# Shaping a nanobody against ribosomal protein L19e

Our target is L19e, a protein of the large (50S) ribosomal subunit, here from a Micrarchaeota archaeon. The site we are looking at consists of two helical stretches and the tail of the chain.

Here is the target: MSLKTIKRLASKVLNVGKSHVKINDAKKASEALTTEDVKSLVSEGVITKEQKTGVGRGKAKFKQARKKLGRRVGPGSARGKKYSIVSRKTRWITKVRGQRKLLTSITPSLVPGARKKLYTMIKGGAFTSKKNMLNYVNENKLTK

And here is our starting nanobody: EVQLVESGGGLVQAGGSLRLSCVASGISIEGTVLAWYRQPPGNERDWVATIYDDVGLYADSVKGRFTVSRDNAKNTLYLQMNSLEPEDTATYYCWDSKFNIWGQGTLVTVSS

In silico complex, binder last:
């Protein structure tokens, strides 16, 4: 399967544009035959979502000003508004605070030292969700 | 007003089973952290089990014997206690993390 086709399928699986798809092992990625194969490669880290670097506000501010004047209409402002309601930094802060609140609630249940370990891991973004953190606690036998 | 009411305690022979219930009123238990604690006679309150969503955490002393669960539709927290031992004798309390409230407790006595 061509890398072009693999990027298209991966963009749908990762819910990102094709330019945000990174193929870390092109040889292994080209062996994919189905969408399930692409999903498996994403799980293995062979195909990843590339995060944009340096999100500049200058161009966005200029485009937003022109949109307010009715000269530019498009999904950019809607997408920016959608994400500016819940910005990337705000989503991260909300996630971390939720996980810290759960950590506080379960701290009486944890072995000595586990709270400090989990708190550091939350700050480092180790857990995708509250449930993921609890599964980690169980798998690593961090309860009394 | 938020209340937690435990029930299901009683006298049981060693090796037996009991199911405790904790009915919440004035609060939805959905999305909260709930726990069971127990206080043996003459001792401090000890942690037994905690649940968030469908994931339970258990003290080593009860792991494999006790199961914590919840029924959001009935607004009820459960503790299934199997293979009971005399050391499990205690007053059992449910605890809600959202309001930091305790129930009144239900006594469980496990005889030899």
């Amino acid at each position: 399967m061509s890398l072009k086709t693999i990027k298209r399928l991966a963009s749908k699986v990762l819910n990102v544009g094709k330019s945000h798809v990174k193929i870390n092992d092109a040889k292994k990625a080209s062996e994919a035959l189905t969408t399930e194969d692409v999903k498996s490669l994403v799980s293995e880290g062979v195909i990843t979502k590339e995060q944009k670097t340096g999100v500049g506000r200058g161009k966005a501010k200029f485009k937003q000003a022109r949109k307010k004047l009715g000269r530019r209409v498009g999904p950019g402002s809607a997408r920016g508004k959608k994400y500016s309601i819940v910005s990337r930094k705000t989503r991260w802060i909300t996630k971390v605070r939720g996980q810290r609140k759960l950590l506080t609630s379960i701290t009486p249940s944890l072995v000595p030292g586990a709270r400090k370990k989990l708190y550091t891991m939350i700050k480092g973004g180790a857990f995708t969700s509250k449930k993921n953190m609890l599964n980690y606690v169980n798998e690593n036998k961090l309860t009394k | 007003e938020v209340q937690l009411v435990e029930s299901g305690g009683g006298l049981v022979q060693a090796g037996g089973s009991l199911r405790l219930s904790c009915v919440a009123s004035g609060i939805s238990i959905e999305g909260t952290v709930l726990a069971w604690y127990r206080q043996p006679p003459g001792n401090e309150r000890d942690w037994v089990a905690t649940i968030y969503d469908d994931v339970g955490l258990y003290a080593d002393s009860v792991k494999g014997r006790f199961t914590v669960s919840r029924d959001n539709a009935k607004n009820t927290l459960y503790l299934q206690m199997n293979s009971l031992e005399p050391e499990d004798t205690a007053t059992y309390y449910c605890w809600d993390s959202k309001f930091n409230i305790w129930g009144q407790g239900t006594l469980v006595t496990v005889s030899s």

Numbering runs sequentially along each chain and follows no antibody scheme. Every structure and binding effect we discuss is predicted by computation, not measured.

On the target, one helical stretch offers L102, S105, I106 and S109, and the other offers K130, K131, L134, V137 and N138. The tail adds T143 and K144.

The nanobody meets them mostly through its CDR2 loop. Its Y52, V55 and L57 lie against the hydrophobic surface around target L134, while its D53 and D54 form salt bridges with target K131. We compare each variant with the best design so far, which we call the incumbent.

## 1. Y52W

We begin in CDR2 with Y52W, and predicted binding is stronger. Tyrosine rests against target L102, K130 and L134; tryptophan keeps all three and adds K131. The broader ring probably covers more of the leucines and the lysines' hydrocarbon stems. Binder W47 also picks up target K144. We carry W52 forward.

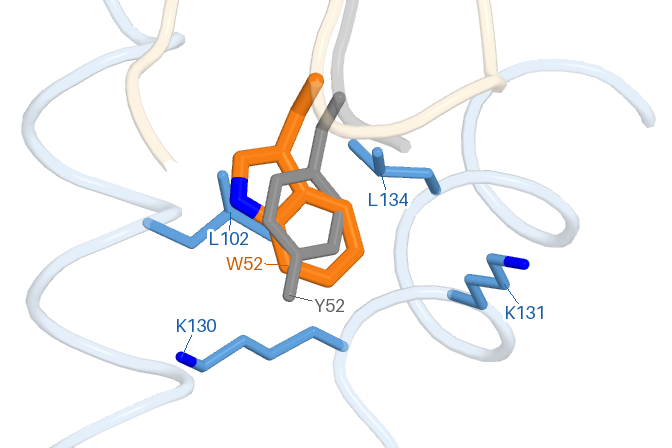
Y52W, with the old side chain in gray, the new one in orange, and target L102, K130, K131 and L134 in blue. Only one of the repeated predictions is pictured each time, with dashes for its possible hydrogen bonds; the text goes by what most predictions agree on, which may be fewer bonds.

## 2. V55I

In the same loop, V55I makes predicted binding stronger. Both side chains touch target K131 and L134, so no new partner explains the gain. Perhaps the extra carbon fills the same space more snugly. The incumbent now carries Y52W+V55I.

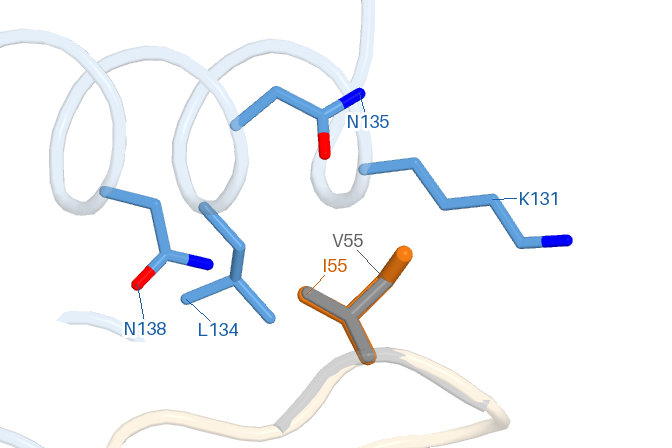
V55I beside target K131, L134, N135 and N138.

## 3. V33D

Over in CDR1, V33D gives much weaker predicted binding. Valine sits against target S105 and I106, whereas the aspartate variant has no reliable placement on the target. A likely reason is the cost of burying a charge beside a hydrophobic side chain.

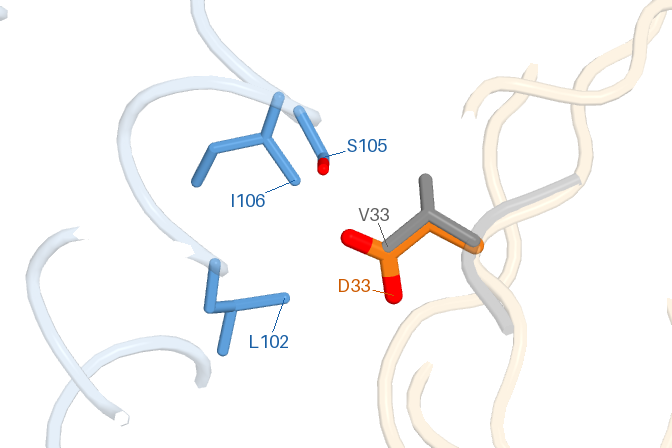
V33D laid onto the incumbent's pose, near target L102, S105 and I106.

## 4. T32I

Next door, T32I leaves predicted binding essentially unchanged. Neither threonine nor isoleucine makes lasting contact with the target, so the added hydrophobic surface seems to have nothing to meet. We keep T32.

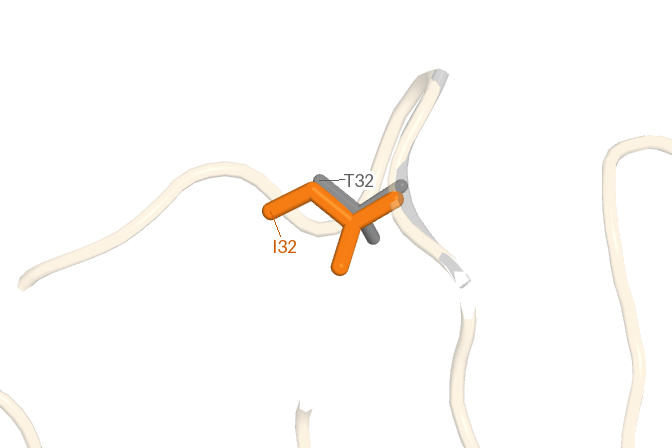
T32I, with no target residue close enough to draw.

## 5. S97K

Now to CDR3, where S97K makes predicted binding far weaker. Serine only grazes target S105, and with lysine no convincing complex emerges. The long, charged side chain may simply lack room.

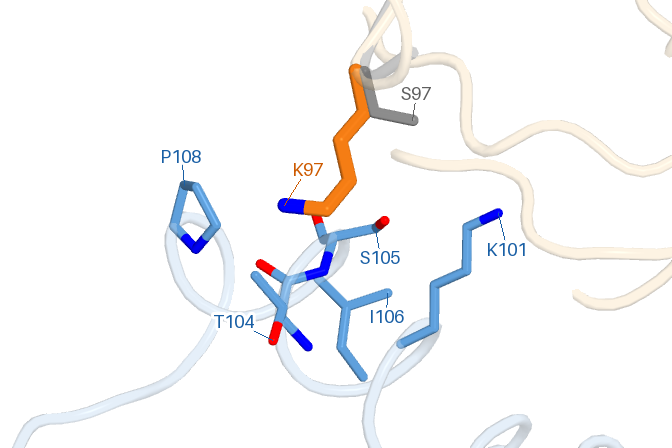
S97K laid onto the incumbent's pose, near target K101, T104, S105, I106 and P108.

## 6. I55F

Back in CDR2, we try I55F, and predicted binding is much weaker. Isoleucine touches target K131 and L134; phenylalanine touches L134 and N135, and the nanobody shifts. Binder D54 loses its salt bridge to target K131, and binder D53 stops packing against that lysine. Binder W47 also lets go of target K144. The ring appears to push its neighbours out of position.

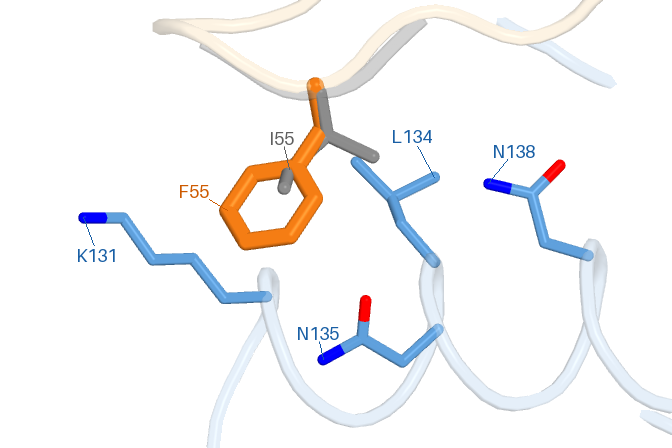
I55F beside target K131, L134, N135 and N138.

## 7. G56T

With G56T, also in CDR2, predicted binding is far weaker. Glycine's backbone hydrogen-bonds to target N138, but the threonine variant cannot be placed with any certainty. Glycine allows backbone shapes that threonine resists, and this loop may need one of them.

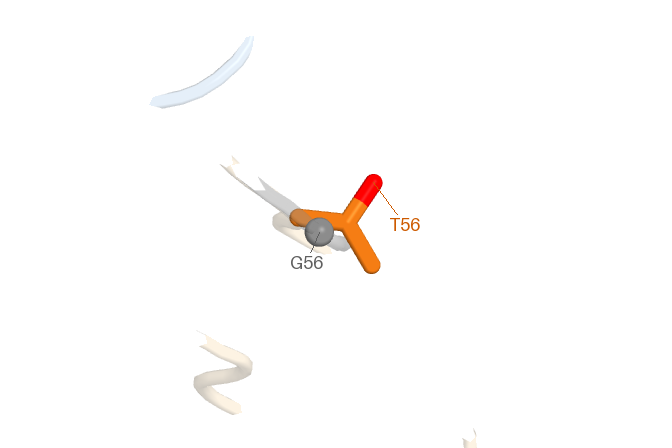
G56T laid onto the incumbent's pose, with no target residue close enough to draw.

## 8. W52Q

The substitution W52Q leaves predicted binding much weaker. Tryptophan spans target L102, K130, K131 and L134, while glutamine yields no dependable binding geometry. A smaller, polar amide presumably cannot replace that broad hydrophobic face.

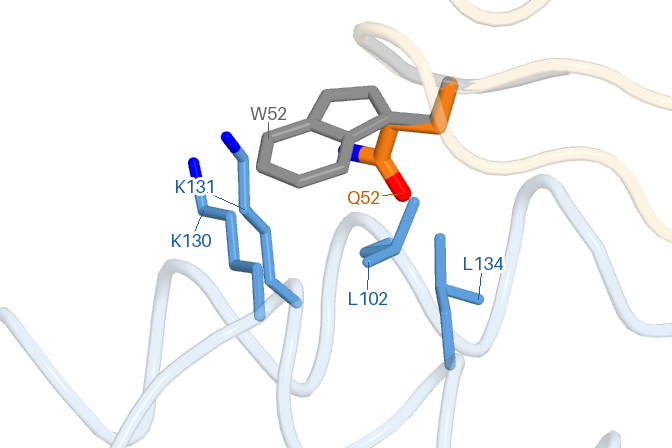
W52Q laid onto the incumbent's pose, near target L102, K130, K131 and L134.

## 9. L57Q

Further along CDR2 comes L57Q, for which predicted binding is far weaker. In the incumbent, leucine nestles against target I106, V137 and T143. The variant docks differently, with glutamine against target K22 and N24, outside our site. That suggests leucine helps anchor the nanobody on the hydrophobic patch.

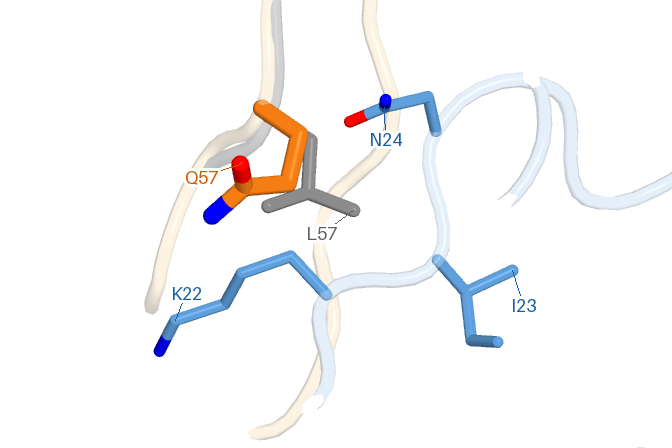
L57Q with the incumbent laid onto the variant's pose, near target K22, I23 and N24.

## 10. D53Y

What about D53Y in CDR2? Predicted binding is much weaker. Aspartate both lies against target K131 and forms a salt bridge with it, and the tyrosine variant finds no clear seat. Losing the negative charge is a plausible cause, though added bulk could contribute.

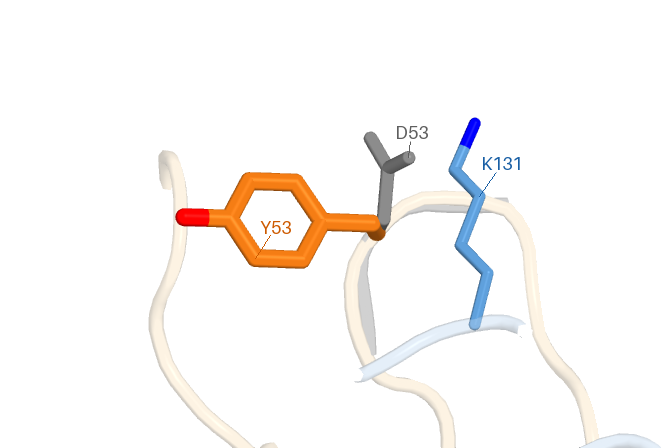
D53Y laid onto the incumbent's pose, near target K131.

## 11. I55L

I55L exchanges one isomer for another, and predicted binding is far weaker. Both touch target K131 and L134, so the contacts do not explain it. Notice, though, that valine and isoleucine branch at the beta carbon, while leucine and phenylalanine do not. That early branch may suit the local fit or the loop's shape.

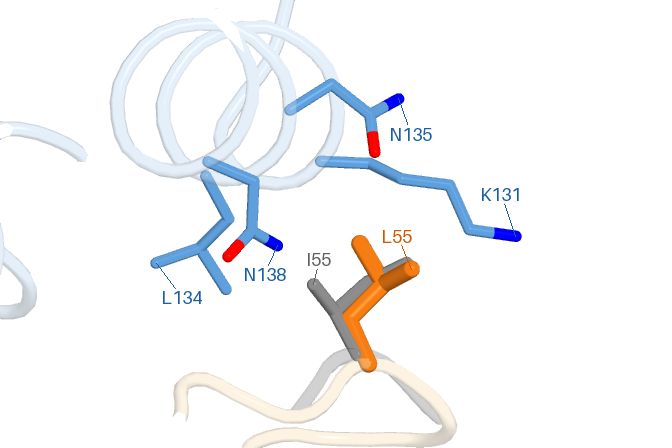
I55L beside target K131, L134, N135 and N138.

## 12. L57Y

For L57Y, predicted binding comes out much weaker. Leucine's fit against target I106, V137 and T143 gives way to an uncertain complex. Taken with the glutamine result, this suggests a spot that prefers a nonpolar side chain of moderate size.

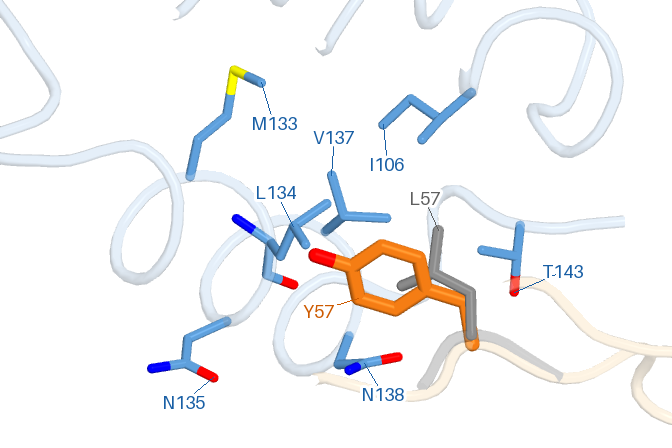
L57Y laid onto the incumbent's pose, near target residues including I106, L134, V137 and T143.

## 13. S97W

Returning to CDR3 with S97W, we see far weaker predicted binding. Serine lightly brushes target S105, and the tryptophan variant has no trustworthy placement. Lysine and tryptophan differ in chemistry but are both large, so crowding is the simplest inference.

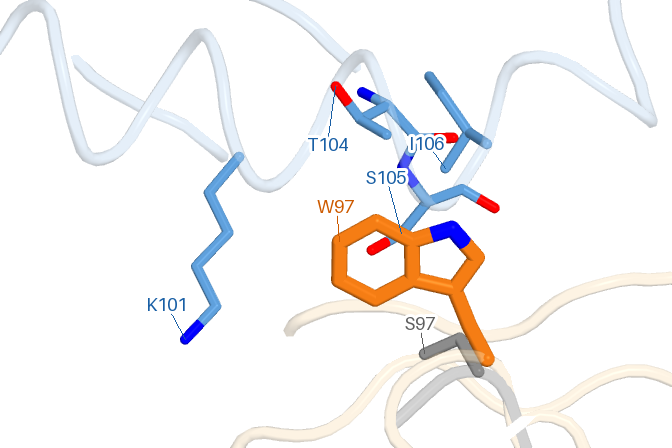
S97W laid onto the incumbent's pose, near target K101, T104, S105 and I106.

## 14. W52I

W52I makes predicted binding much weaker. Without the ring across target L102, K130, K131 and L134, the nanobody has no well-defined position. Being hydrophobic is apparently not enough here; reach and flatness probably matter too.

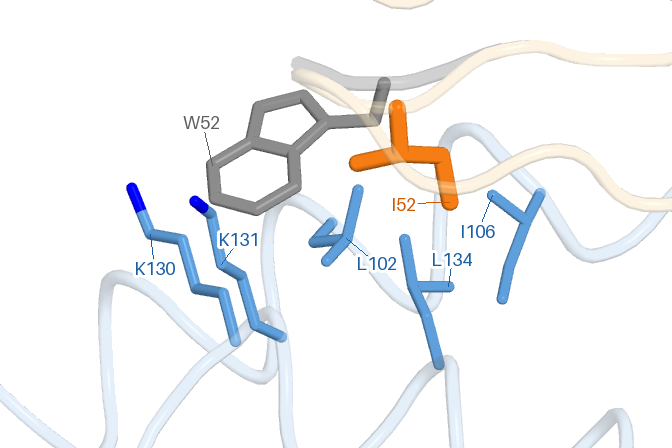
W52I laid onto the incumbent's pose, near target L102, I106, K130, K131 and L134.

## 15. D53W

With D53W, predicted binding is far weaker. Tryptophan cannot reproduce aspartate's salt bridge to target K131, and no credible arrangement emerges. Like tyrosine, it removes charge and adds bulk at once, so we cannot separate those effects.

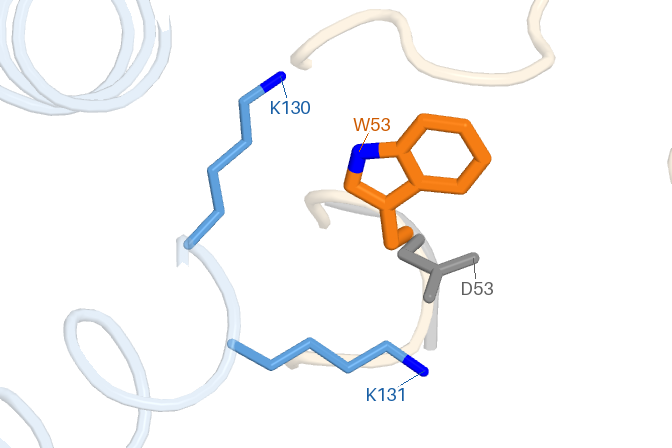
D53W laid onto the incumbent's pose, near target K130 and K131.

## 16. W52V

The W52V variant shows much weaker predicted binding. Valine still touches target L102 and L134 but misses K130 and K131. Binder D53 and D54 both lose their salt bridges to target K131, and D53 loses its packing there too. The large ring may therefore help hold the loop against that lysine.

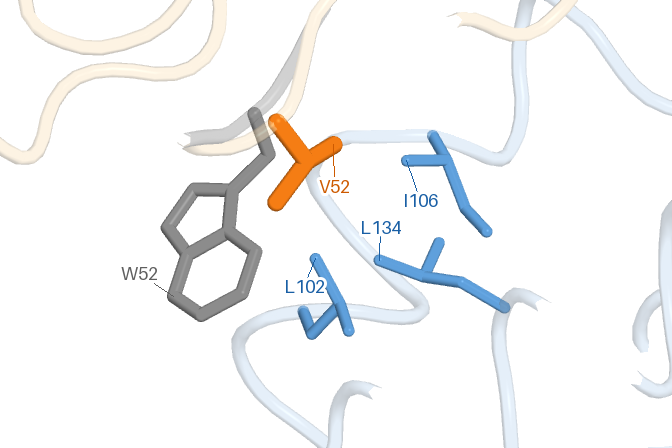
W52V with the incumbent laid onto the variant's pose, near target L102, I106 and L134.

## 17. V33T

In CDR1, V33T gives stronger predicted binding. Valine touches target S105 and I106; threonine gives up I106 but stays against S105 and adds a hydrogen bond to it. Unlike aspartate, threonine supplies a polar group while keeping valine's shape and neutrality, which probably explains the difference. This variant becomes the incumbent.

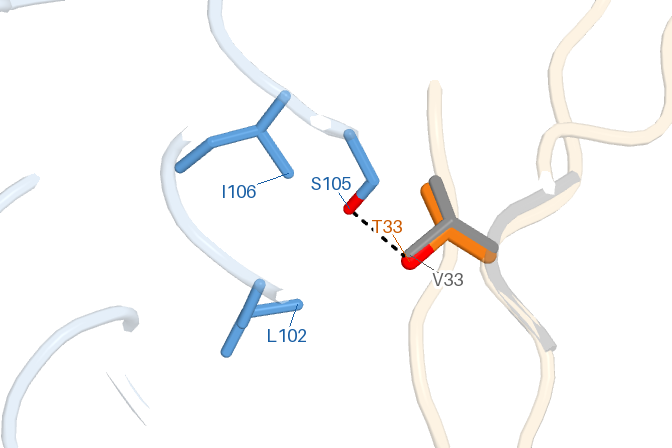
V33T beside target L102, S105 and I106.

## The resulting design

Our best design overall is V33T+Y52W+V55I. Its predicted binding is far stronger than that of the starting nanobody, and its interface is modelled with confidence.

Here is its sequence: EVQLVESGGGLVQAGGSLRLSCVASGISIEGTTLAWYRQPPGNERDWVATIWDDIGLYADSVKGRFTVSRDNAKNTLYLQMNSLEPEDTATYYCWDSKFNIWGQGTLVTVSS

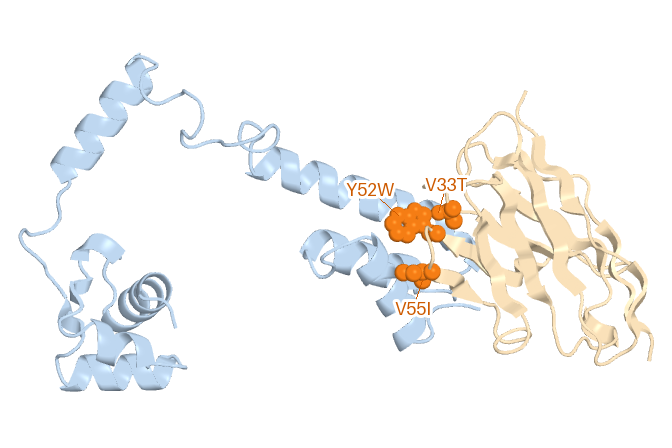
The whole final complex, with the target in pale blue, the binder in pale orange and the V33T+Y52W+V55I side chains as orange spheres.

## What this target wants from a binder

The predictions favor an interface carried by CDR2. At binder position 52, they prefer a broad aromatic ring, with tryptophan the best of those tried, across target L102, K130, K131 and L134. At 55 they prefer a beta-branched hydrophobic residue, isoleucine over valine, and at 57 a leucine against target I106, V137 and T143.

Around that core, they favor well-matched polar partners. Binder D53 and D54 pair with target K131, the backbone of binder G56 bonds to target N138, and a small, neutral threonine at 33 bonds to target S105. Binder W47 and T50 hydrogen-bond to target S109, while binder Y58 and D60 hold the target's tail through backbone hydrogen bonds, although no variant tests these four positions or D54.

The predictions argue against giving up the ring at binder position 52, putting aspartate at 33, or trading D53 for an aromatic. They also disfavor leucine or phenylalanine at 55, glutamine or tyrosine at 57, and added bulk at 56 or 97. On this surface, the shape of a side chain appears to matter as much as its chemical class.